Reshaping a minibinder for a Bacteroidota phytanoyl-CoA dioxygenase

The binder covers a surface of phytanoyl-CoA dioxygenase from Bacteroidota where aromatic and aliphatic side chains project from short helices, bordered by arginines and lysines. The binder itself has 90 residues, forming an N-terminal loop and four helices. All structures and binding outcomes here are computational estimates, and none has been measured.

Target sequence: MSTYKKFTFTGSLDETQIAFFQENGFIHFEGFVNRDTVDNIIRSTETVQRQWIQNGVDKINGIPIKYGVDENGNTIVQRFAFTNQHSHEVNEFANSASINSLKVLMPEGARVGLNENDGVVFNHYVNTEGSNFSHMGWHTDSARDIFYGKKVSPMLNIGLYLDDSGADQGGLRILPKTHKQNLFSLLFKKKYYMNRDADENEVLVEAKAGDLVIHDGRIWHRVAPSPFFGAKSRRRVMYVPMVVGKFKPKSEKSSTPLYLHLLPLVGKAKSKKLVPVLRQVEA

Starting binder sequence: MGFFDNEEQLSFLLAQLLEIFDEMLEEGEDSEEFKEARKNIKKFFDKNPKVKELIIDKAEIILEELNKKDSKVSKMAKKVVEKLLKLLKS

Computed backbone of the complex, before any changes:
């Protein structure tokens, strides 16, 4: 069900667009960039990924590169952190007046997160025997901030779509108007990451190449896999983060965060006191 | 029964706690930010002792798995888990 209003970007946000975002927690701009810009970004990222593959690069500023295999059997990069630091075209996009104008949606002091966390992230989803992506179940970003005793800080996930994306490609589902919940609802409304069920109030983001879709990081969202195999499943999306708060820069010397090494173990550690029906045999 | 009556929610909660403690060990324990976080975590688990028991159980299993490994990364990850357990058991 595609029942949400889409806008055309004219160089800045007008009052109607700002109000729409404030009420719904997301906004969709059709044709934010033209086809030539999309093609230039794709070509630039393909050039960089060939260099990473040739040189055996396994991480960028401490963030592991996710490799996969496309429908032709070729190695590809599926997740590329700090893309803005390695592509002139991505860097120009992320620093553009158009992207900076989106700061009106954020508190004073917001910045594009070019050199922190994961930077600008290029994602290349395709279902092949050598490459899969799991369901990213319902979640919000920054839920851990509840333990710091403060209001969860706003952030923007600014997604530039590089392919046409609809139900056939899977993709982003969001729950409009869930970005301003109380602190406990932001943590516990859904079973984080593991609840993959459709919600009666969800909307599917349906986009064309060149579209920009922005969501508040506090909105409940999930990412579904494509039901198809091969090229029909392809979805390339580039995410530009806009953030506030403490600046923690990254460099080539940055290590992989230790908690990323712990996450696989968290998934395997089953409490015997809670789930007696869990399978006991694993390969 | 609360929000923590299944494995997925316990895994999510534990992952959030481990991320906080990873940051604390990387940046230092002395900031007011991390002092506040530890206080709130302890307060939450003191009010929810059944959830505390379940999180401790999961963390102990992770610690056992880390003890089977002999790498610099596993030794550092062990410190993160041990710090969380120390808070929960205090």
């Amino acid at each position: 069900m595609s029942t949400y209003k889409k806008f055309t970007f004219t160089g800045s946000l007008d009052e109607t667009q700002i109000a729409f975002f404030q009420e719904n927690g997301f906004i969709h701009f059709e044709g934010f960039v033209n086809r030539d810009t999309v093609d230039n970004i794709i070509r630039s990222t393909e050039t960089v990924q060939r260099q990473w593959i040739q040189n055996g690069v396994d991480k960028i500023n401490g963030i592991p590169i996710k490799y996969g295999v496309d429908e032709n059997g070729n190695t590809i990069v599926q997740r590329f952190a700090f893309t803005n630091q390695h592509s002139h075209e991505v860097n120009e996009f992320a620093n553009s007046a158009s992207i900076n104008s989106l700061k009106v949606l954020m508190p004073e002091g917001a910045r594009v997160g070019l050199n922190e966390n994961d930077g600008v992230v290029f994602n290349h989803y395709v279902n092949t025997e050598g490459s899969n992506f799991s369901h990213m179940g319902w979640h919000t970003d920054s839920a851990r901030d509840i333990f710091y005793g403060k209001k969860v800080s706003p952030m923007l996930n600014i997604g530039l779509y590089l392919d046409d994306s609809g139900a056939d490609q899977g993709g982003l589902r969001i729950l409009p108007k869930t970005h301003k919940q109380n602190l406990f609802s932001l943590l516990f409304k859904k079973k984080y990451y593991m609840n993959r069920d459709a919600d009666e109030n969800e909307v599917l983001v349906e986009a064309k190449a060149g579209d920009l879709v922005i969501h508040d990081g506090r909105i409940w969202h999930r990412v579904a896999p494509s039901p198809f195999f091969g090229a029909k499943s392809r979805r390339r999306v580039m995410y530009v983060p806009m953030v506030v708060g403490k600046f923690k820069p990254k460099s080539e010397k940055s290590s992989t965060p230790l908690y990323l090494h712990l996450l696989p173990l968290v998934g395997k550690a089953k409490s015997k006191k809670l789930v007696p029906v869990l399978r006991q045999v694993e390969a | 029964m609360g929000f923590f009556d299944n494995e997925e929610q316990l895994s999510f909660l534990l992952a959030q706690l481990l991320e906080i403690f990873d940051e604390m060990l990387e940046e230092g324990e002395d900031s007011e930010e991390f002092k506040e976080a530890r206080k709130n975590i302890k307060k939450f688990f003191d009010k929810n002792p059944k959830v505390k028991e379940l999180i401790i159980d999961k963390a102990e299993i992770i610690l056992e798995e880390l003890n089977k490994k002999d790498s610099k990364v596993s030794k550092m990850a062990k410190k993160v888990v041990e710090k969380l357990l120390k808070l929960l058991k205090s």

At the start, binder helices 1 and 2 surround target F147 and Y148, while helices 1, 3 and 4 cover the target's hydrophobic stretch from L258 to V266. Each design is made from, and compared with, the best one so far, called the parent.

What happens with L13K, in the binder's first helix?

Result: Predicted affinity is lower. The leucine rests against target F147, whereas the lysine finds no lasting partner. A charged side chain is probably a poor substitute for a hydrophobic one beside this ring, and a new contact between binder Q9 and target M194 does not compensate. The starting design remains the parent.

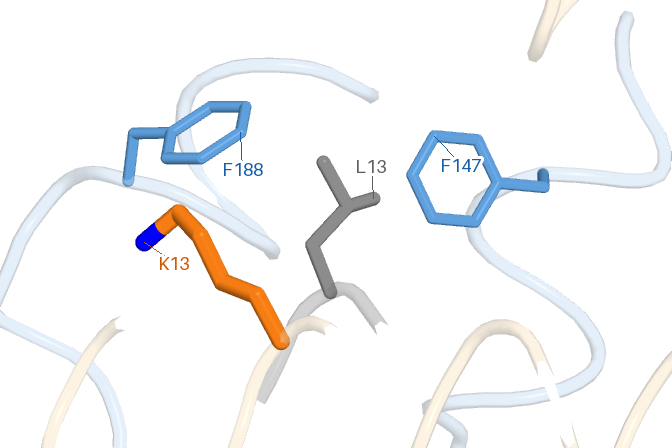
L13K beside target F147 and F188, with the old side chain gray, the new one orange and target residues blue. Throughout, dashed lines are the polar contacts of just the one model drawn; the description keeps to bonds found in a majority of the models.

How does the binder fare with F4W and N6D in the N-terminal loop and D57T in helix 3?

Result: The modelled interface is about as good as before. Neither aromatic residue at position 4 engages the target steadily, and D6 gives up only the marginal contacts of N6. T57 stays against target S271 without the aspartate's hydrogen bond, while binder E7 gains a hydrogen bond to that serine, perhaps offsetting the loss. None of the replacements is kept.

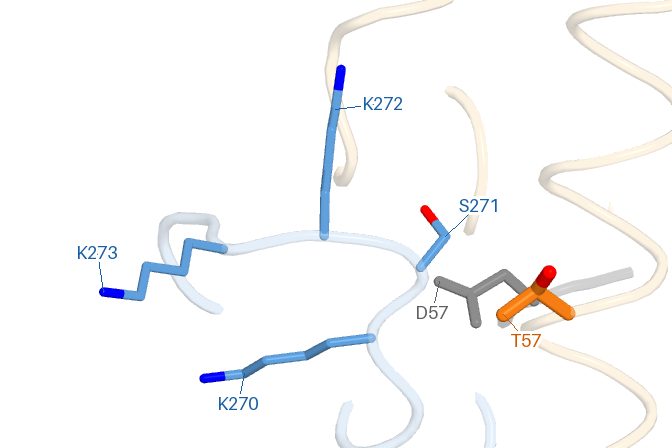
D57T with target K270, S271, K272 and K273.

What do S11D and E19H in helix 1 do together with A77S in helix 4?

Result: The modelled interface improves. D11 settles against target V266, which the serine only grazes. H19 gives up the glutamate's salt bridge to target R144 but still lies against R144 and Y259, flat groups that can suit an imidazole ring. S77 keeps the alanine's contact with target L262, and binder E8 gains a salt bridge to target R196. No replacement can be credited alone, and all three enter the new parent.

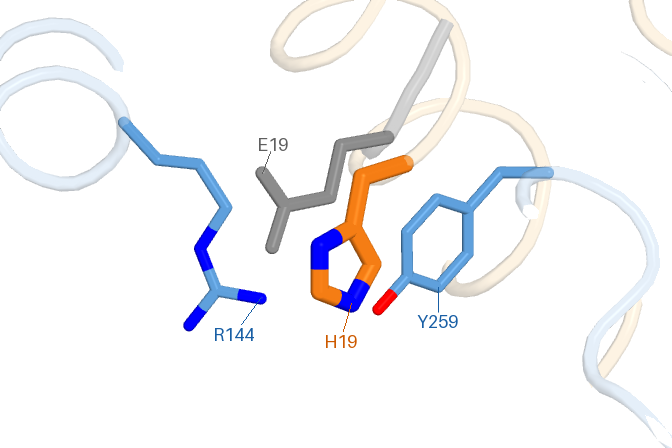
E19H with target R144 and Y259.

Does E33M, in helix 2, make a difference?

Result: Predicted affinity is essentially unchanged. Methionine keeps the contact with target Y148 but cannot form the glutamate's salt bridge to target K150. That bridge may contribute little, or nonpolar contact with the tyrosine may make up for it. The parent keeps E33.

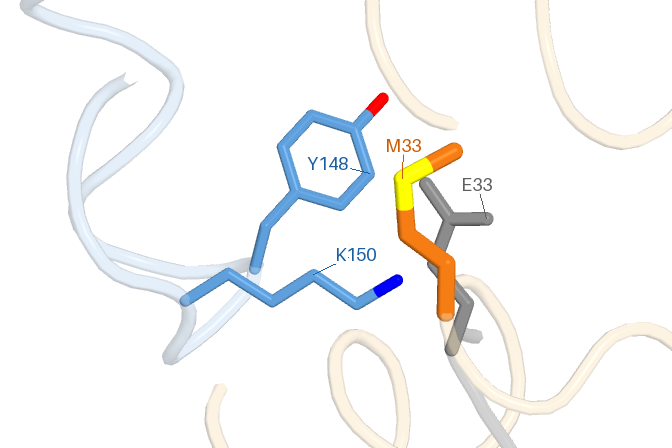
E33M with target Y148 and K150.

What follows from H19F and E27A in helix 1, plus E53A in helix 3?

Result: The combination is predicted to destabilize the complex. F19 touches target Y259 but no longer R144, and binder E23 loses its salt bridge to that arginine. The alanines remove the bridges from E27 to target K248 and from E53 to target K273. Poorer pairing with the target's positive charges is a likely cause, though the individual effects cannot be separated. The parent stands.

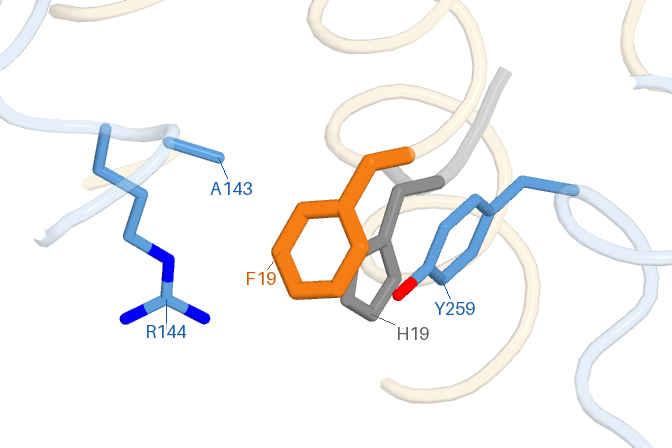
H19F with target A143, R144 and Y259.

What is the effect of D5E, which lengthens an acidic side chain in the N-terminal loop?

Result: Predicted affinity is higher. The aspartate skims target K191, M194 and L274, and the glutamate skims only L274. Elsewhere, binder D57 gains contact with target K273 and binder Q9 leaves target M194. These small changes do not clearly explain the gain. D5E is carried forward.

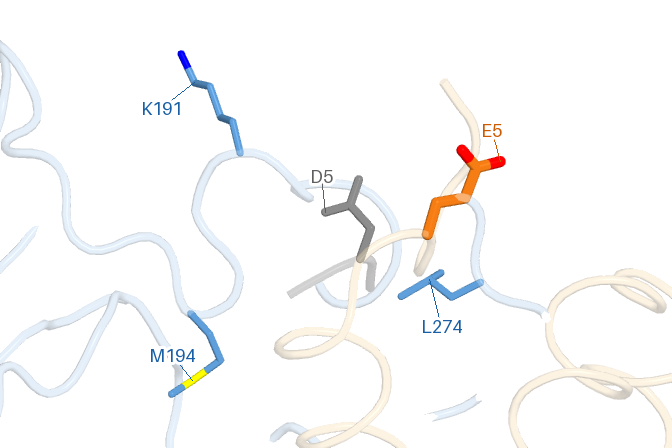
D5E with target K191, M194 and L274.

How does the complex respond to L25I in helix 1?

Result: The modelled interface deteriorates. Neither side chain holds a steady contact with the target, although the preceding changes at binder D57 and Q9 are reversed. Isoleucine branches close to the backbone and favors helices less than leucine, so the cost may arise within the binder. L25 stays.

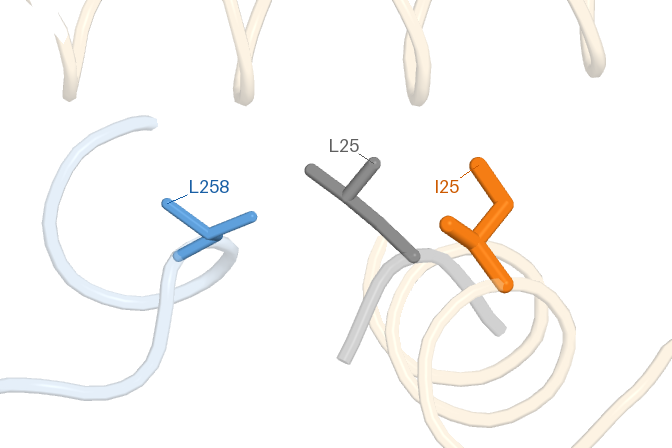
L25I with target L258.

What comes of pairing E7F in the N-terminal loop with Q16D in helix 1?

Result: The pair is predicted to stabilize the complex. The binder shifts on the target. Where E7 lies against target K270 and L274, F7 meets L263, V266 and G267 and forms a backbone-to-backbone hydrogen bond with target G137. D16 sits against target R144, which the glutamine only brushes, bringing a negative charge near a positive one.

Binder F3 also gains target P64 and R79, and binder F4 gains target M136, while binder L10 and F12 give up some earlier contacts. The new ring plausibly anchors the loop on a hydrophobic patch, but neither replacement is tested alone. Both join the parent.

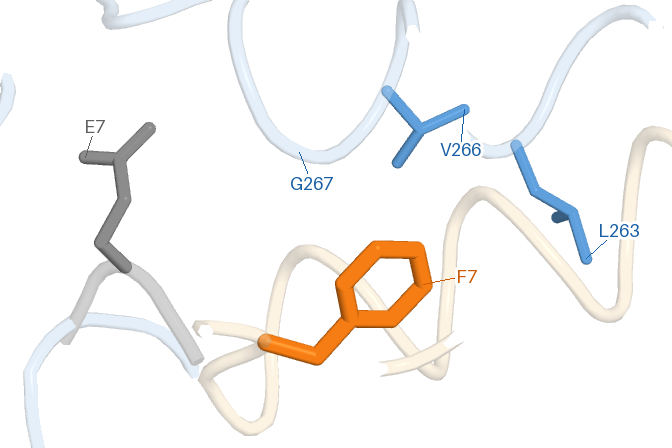
E7F with target L263, V266 and G267, the old binder laid onto the new pose.

What happens with F3Y in the N-terminal loop, F12Y in helix 1 and I41M in helix 2?

Result: Predicted affinity is lower. Y3 retains target P64, L260 and L263 but loses I63 and R79. Y12 keeps target H139 and trades G137 for M136, while M41 stays on target F147. Binder N6 also loses its hydrogen bonds to target S134 and H135, suggesting that the added hydroxyls may disturb the seating of the loop. The parent is unchanged.

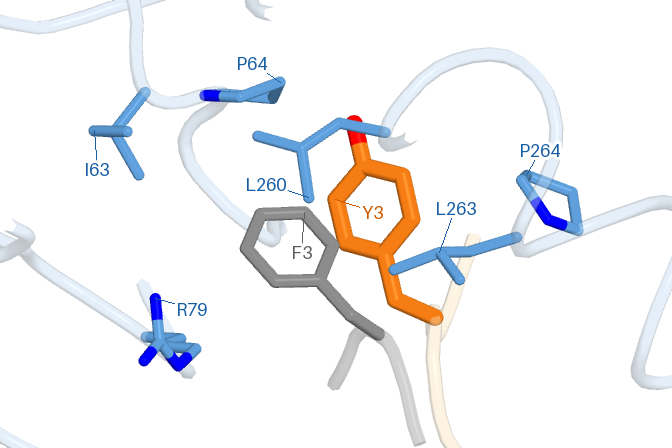
F3Y with target I63, P64, R79, L260, L263 and P264.

And if F3Y comes with F34H in helix 2 and P49K in helix 3?

Result: The modelled interface deteriorates. Y3 holds only target P64 and L263, and binder N6 again loses its bonds to target S134 and H135. H34 still meets target Y148, though with a smaller, more polar ring, and position 49 has no steady target contact either way. New links from binder N6 and E8 to target K270 do not rescue the design, which is set aside.

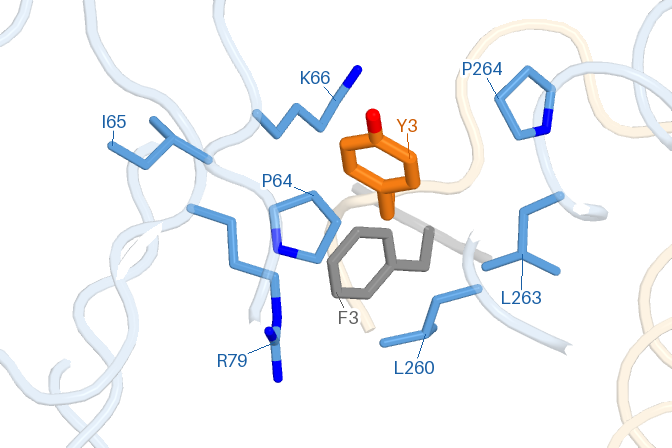
F3Y with target P64, I65, K66, R79, L260, L263 and P264.

How do N6G and E8N in the N-terminal loop fare alongside D57E in helix 3?

Result: Predicted affinity stays about level. G6 loses the asparagine's hydrogen bond to target S134 but keeps the backbone bond with H135 and adds one to target R196. N8 exchanges the glutamate's hydrogen bond to target H135 and salt bridge to R196 for contact with M194. E57 preserves the hydrogen bond to target S271 and reaches K273. Gains and losses appear to balance, and the parent is retained.

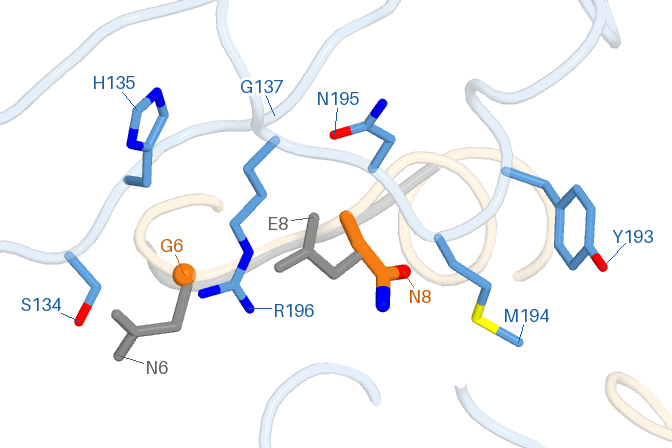
E8N and N6G with target S134, H135, G137 and Y193 through R196.

What do E33P and F44Y in helix 2 do with I61K in helix 3?

Result: Together they are predicted to destabilize the complex. P33 stays on target Y148 but loses the salt bridge to K150, and proline can strain a helix. Y44 keeps target F147 but loses L187 and F188. K61 only grazes target A269 and K270, where isoleucine sits firmly against A269. Any of these could contribute, and none is kept.

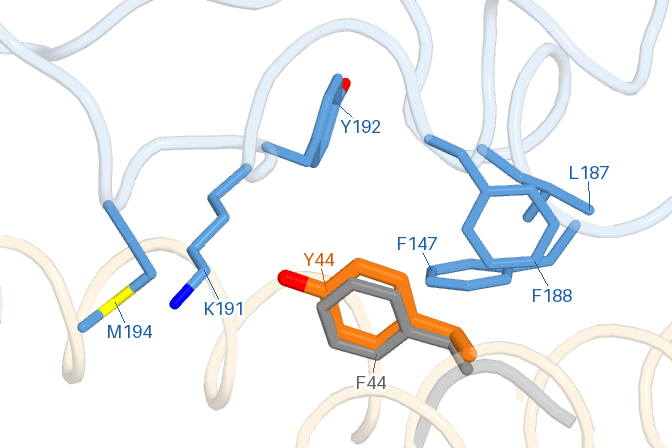
F44Y with target F147, L187, F188 and nearby residues, the old binder laid onto the new pose.

What about F3Y and F12Y with no other replacement?

Result: Predicted affinity is lower than the parent's. Y3 loses target I63, and Y12 moves from target G137 and H139 to M136 and Y193. The hydrogen bonds from binder N6 to target S134 and H135 disappear, as does that from binder F7 to target G137, although the loop makes new links to target S134 and K270. The tyrosines thus carry a cost without I41M, but their separate shares are unknown. Both phenylalanines stay.

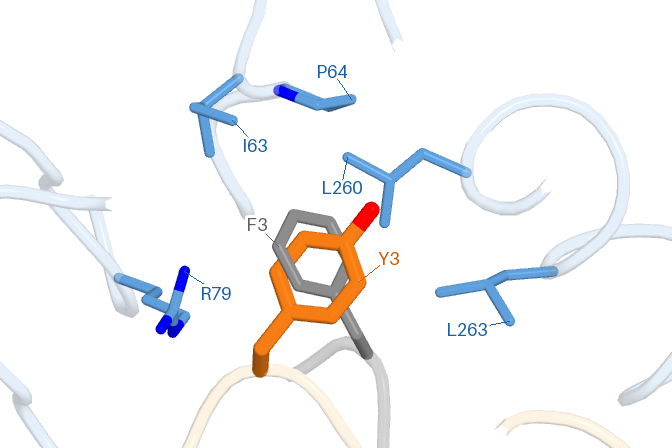
F3Y with target I63, P64, R79, L260 and L263.

How does the binder respond to N48I, in the loop after helix 2, and M76T in helix 4?

Result: The modelled interface deteriorates. N48 hydrogen-bonds to the backbone of target E282, which an isoleucine side chain cannot do, and I48 merely brushes target F188. T76 still touches target L258, but is shorter, more polar and less suited to a helix than methionine. Either replacement could be responsible, and the parent stands.

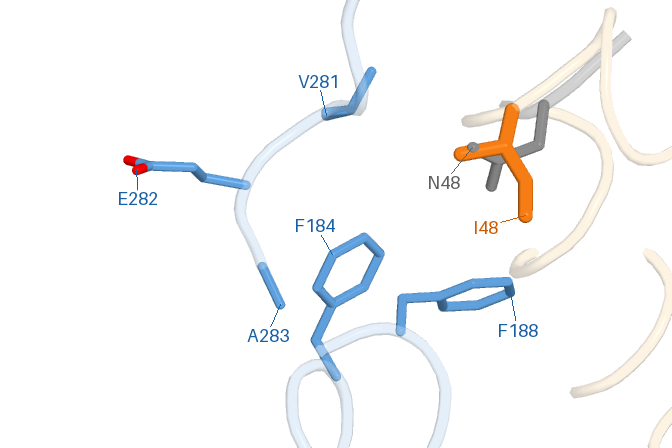
N48I with target F184, F188, V281, E282 and A283.

What follows from E5S in the N-terminal loop, H19E in helix 1 and K58W in helix 3?

Result: Predicted affinity is far lower. In the parent's pose, E5 forms a salt bridge with target K66 and touches F133, and serine does neither. E19 makes a salt bridge to target R144 but loses Y259. W58 spreads over target V266, A269, K270 and K273 without the lysine's hydrogen bonds to the backbone of V266 and A269. Binder F7 also loses target V266 and G267, possibly crowded by the tryptophan, though no replacement is isolated. None is carried forward.

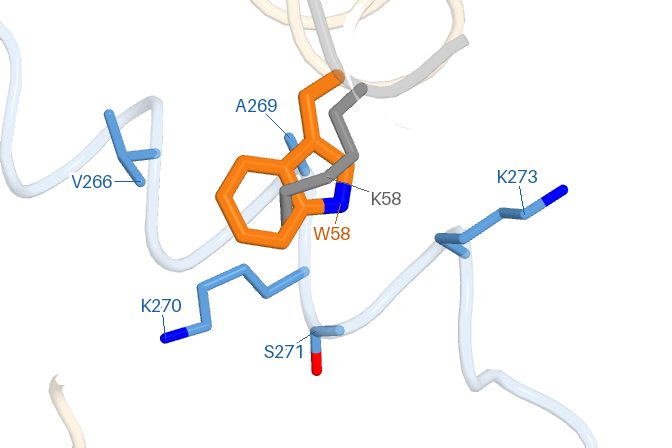
K58W with target V266, A269, K270, S271 and K273.

The best design overall is the parent formed when E7F and Q16D join S11D, E19H, A77S and D5E. Its modelled interface is far better than the starting one and is predicted with confidence.

Final binder sequence: MGFFENFEQLDFLLADLLHIFDEMLEEGEDSEEFKEARKNIKKFFDKNPKVKELIIDKAEIILEELNKKDSKVSKMSKKVVEKLLKLLKS

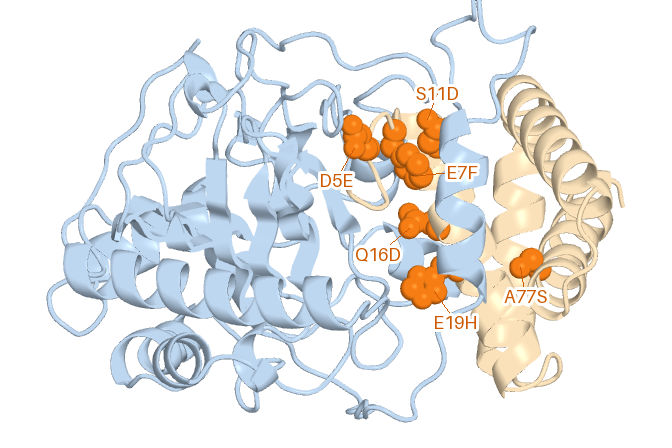
The whole final complex, with the target pale blue, the binder pale orange and side chains that differ from the start as orange spheres.

What does this target want from a binder?

The predictions favor broad hydrophobic cover. Binder L13, L17, I20, F34, I41 and F44 surround target F147 and Y148, while binder L14, L18, I62, L66, M76, V80 and V81 cover the target from L258 to V266. In the N-terminal loop, the favored design sets F3 and F7 against target L263 and its neighbors, with backbone hydrogen bonds to target H135 and G137.

Around these patches, the predictions favor acidic side chains facing the target's positive ones: binder E5 at K66, D16 and E23 at R144, E27 at K248 and E53 at K273. Binder H19 spans target R144 and Y259, and binder N48 and K58 donate hydrogen bonds to the target backbone. Most of these preferences are inferred from grouped replacements, and binder positions 6, 8, 33 and 57 tolerate some change.

The predictions argue directly against lysine at binder position 13 and isoleucine at 25. Less specifically, they disfavor combinations that put tyrosine at 3, 12 or 44, strip several acidic side chains from the rim, or exchange the donors at 48 and 58 for hydrophobic bulk.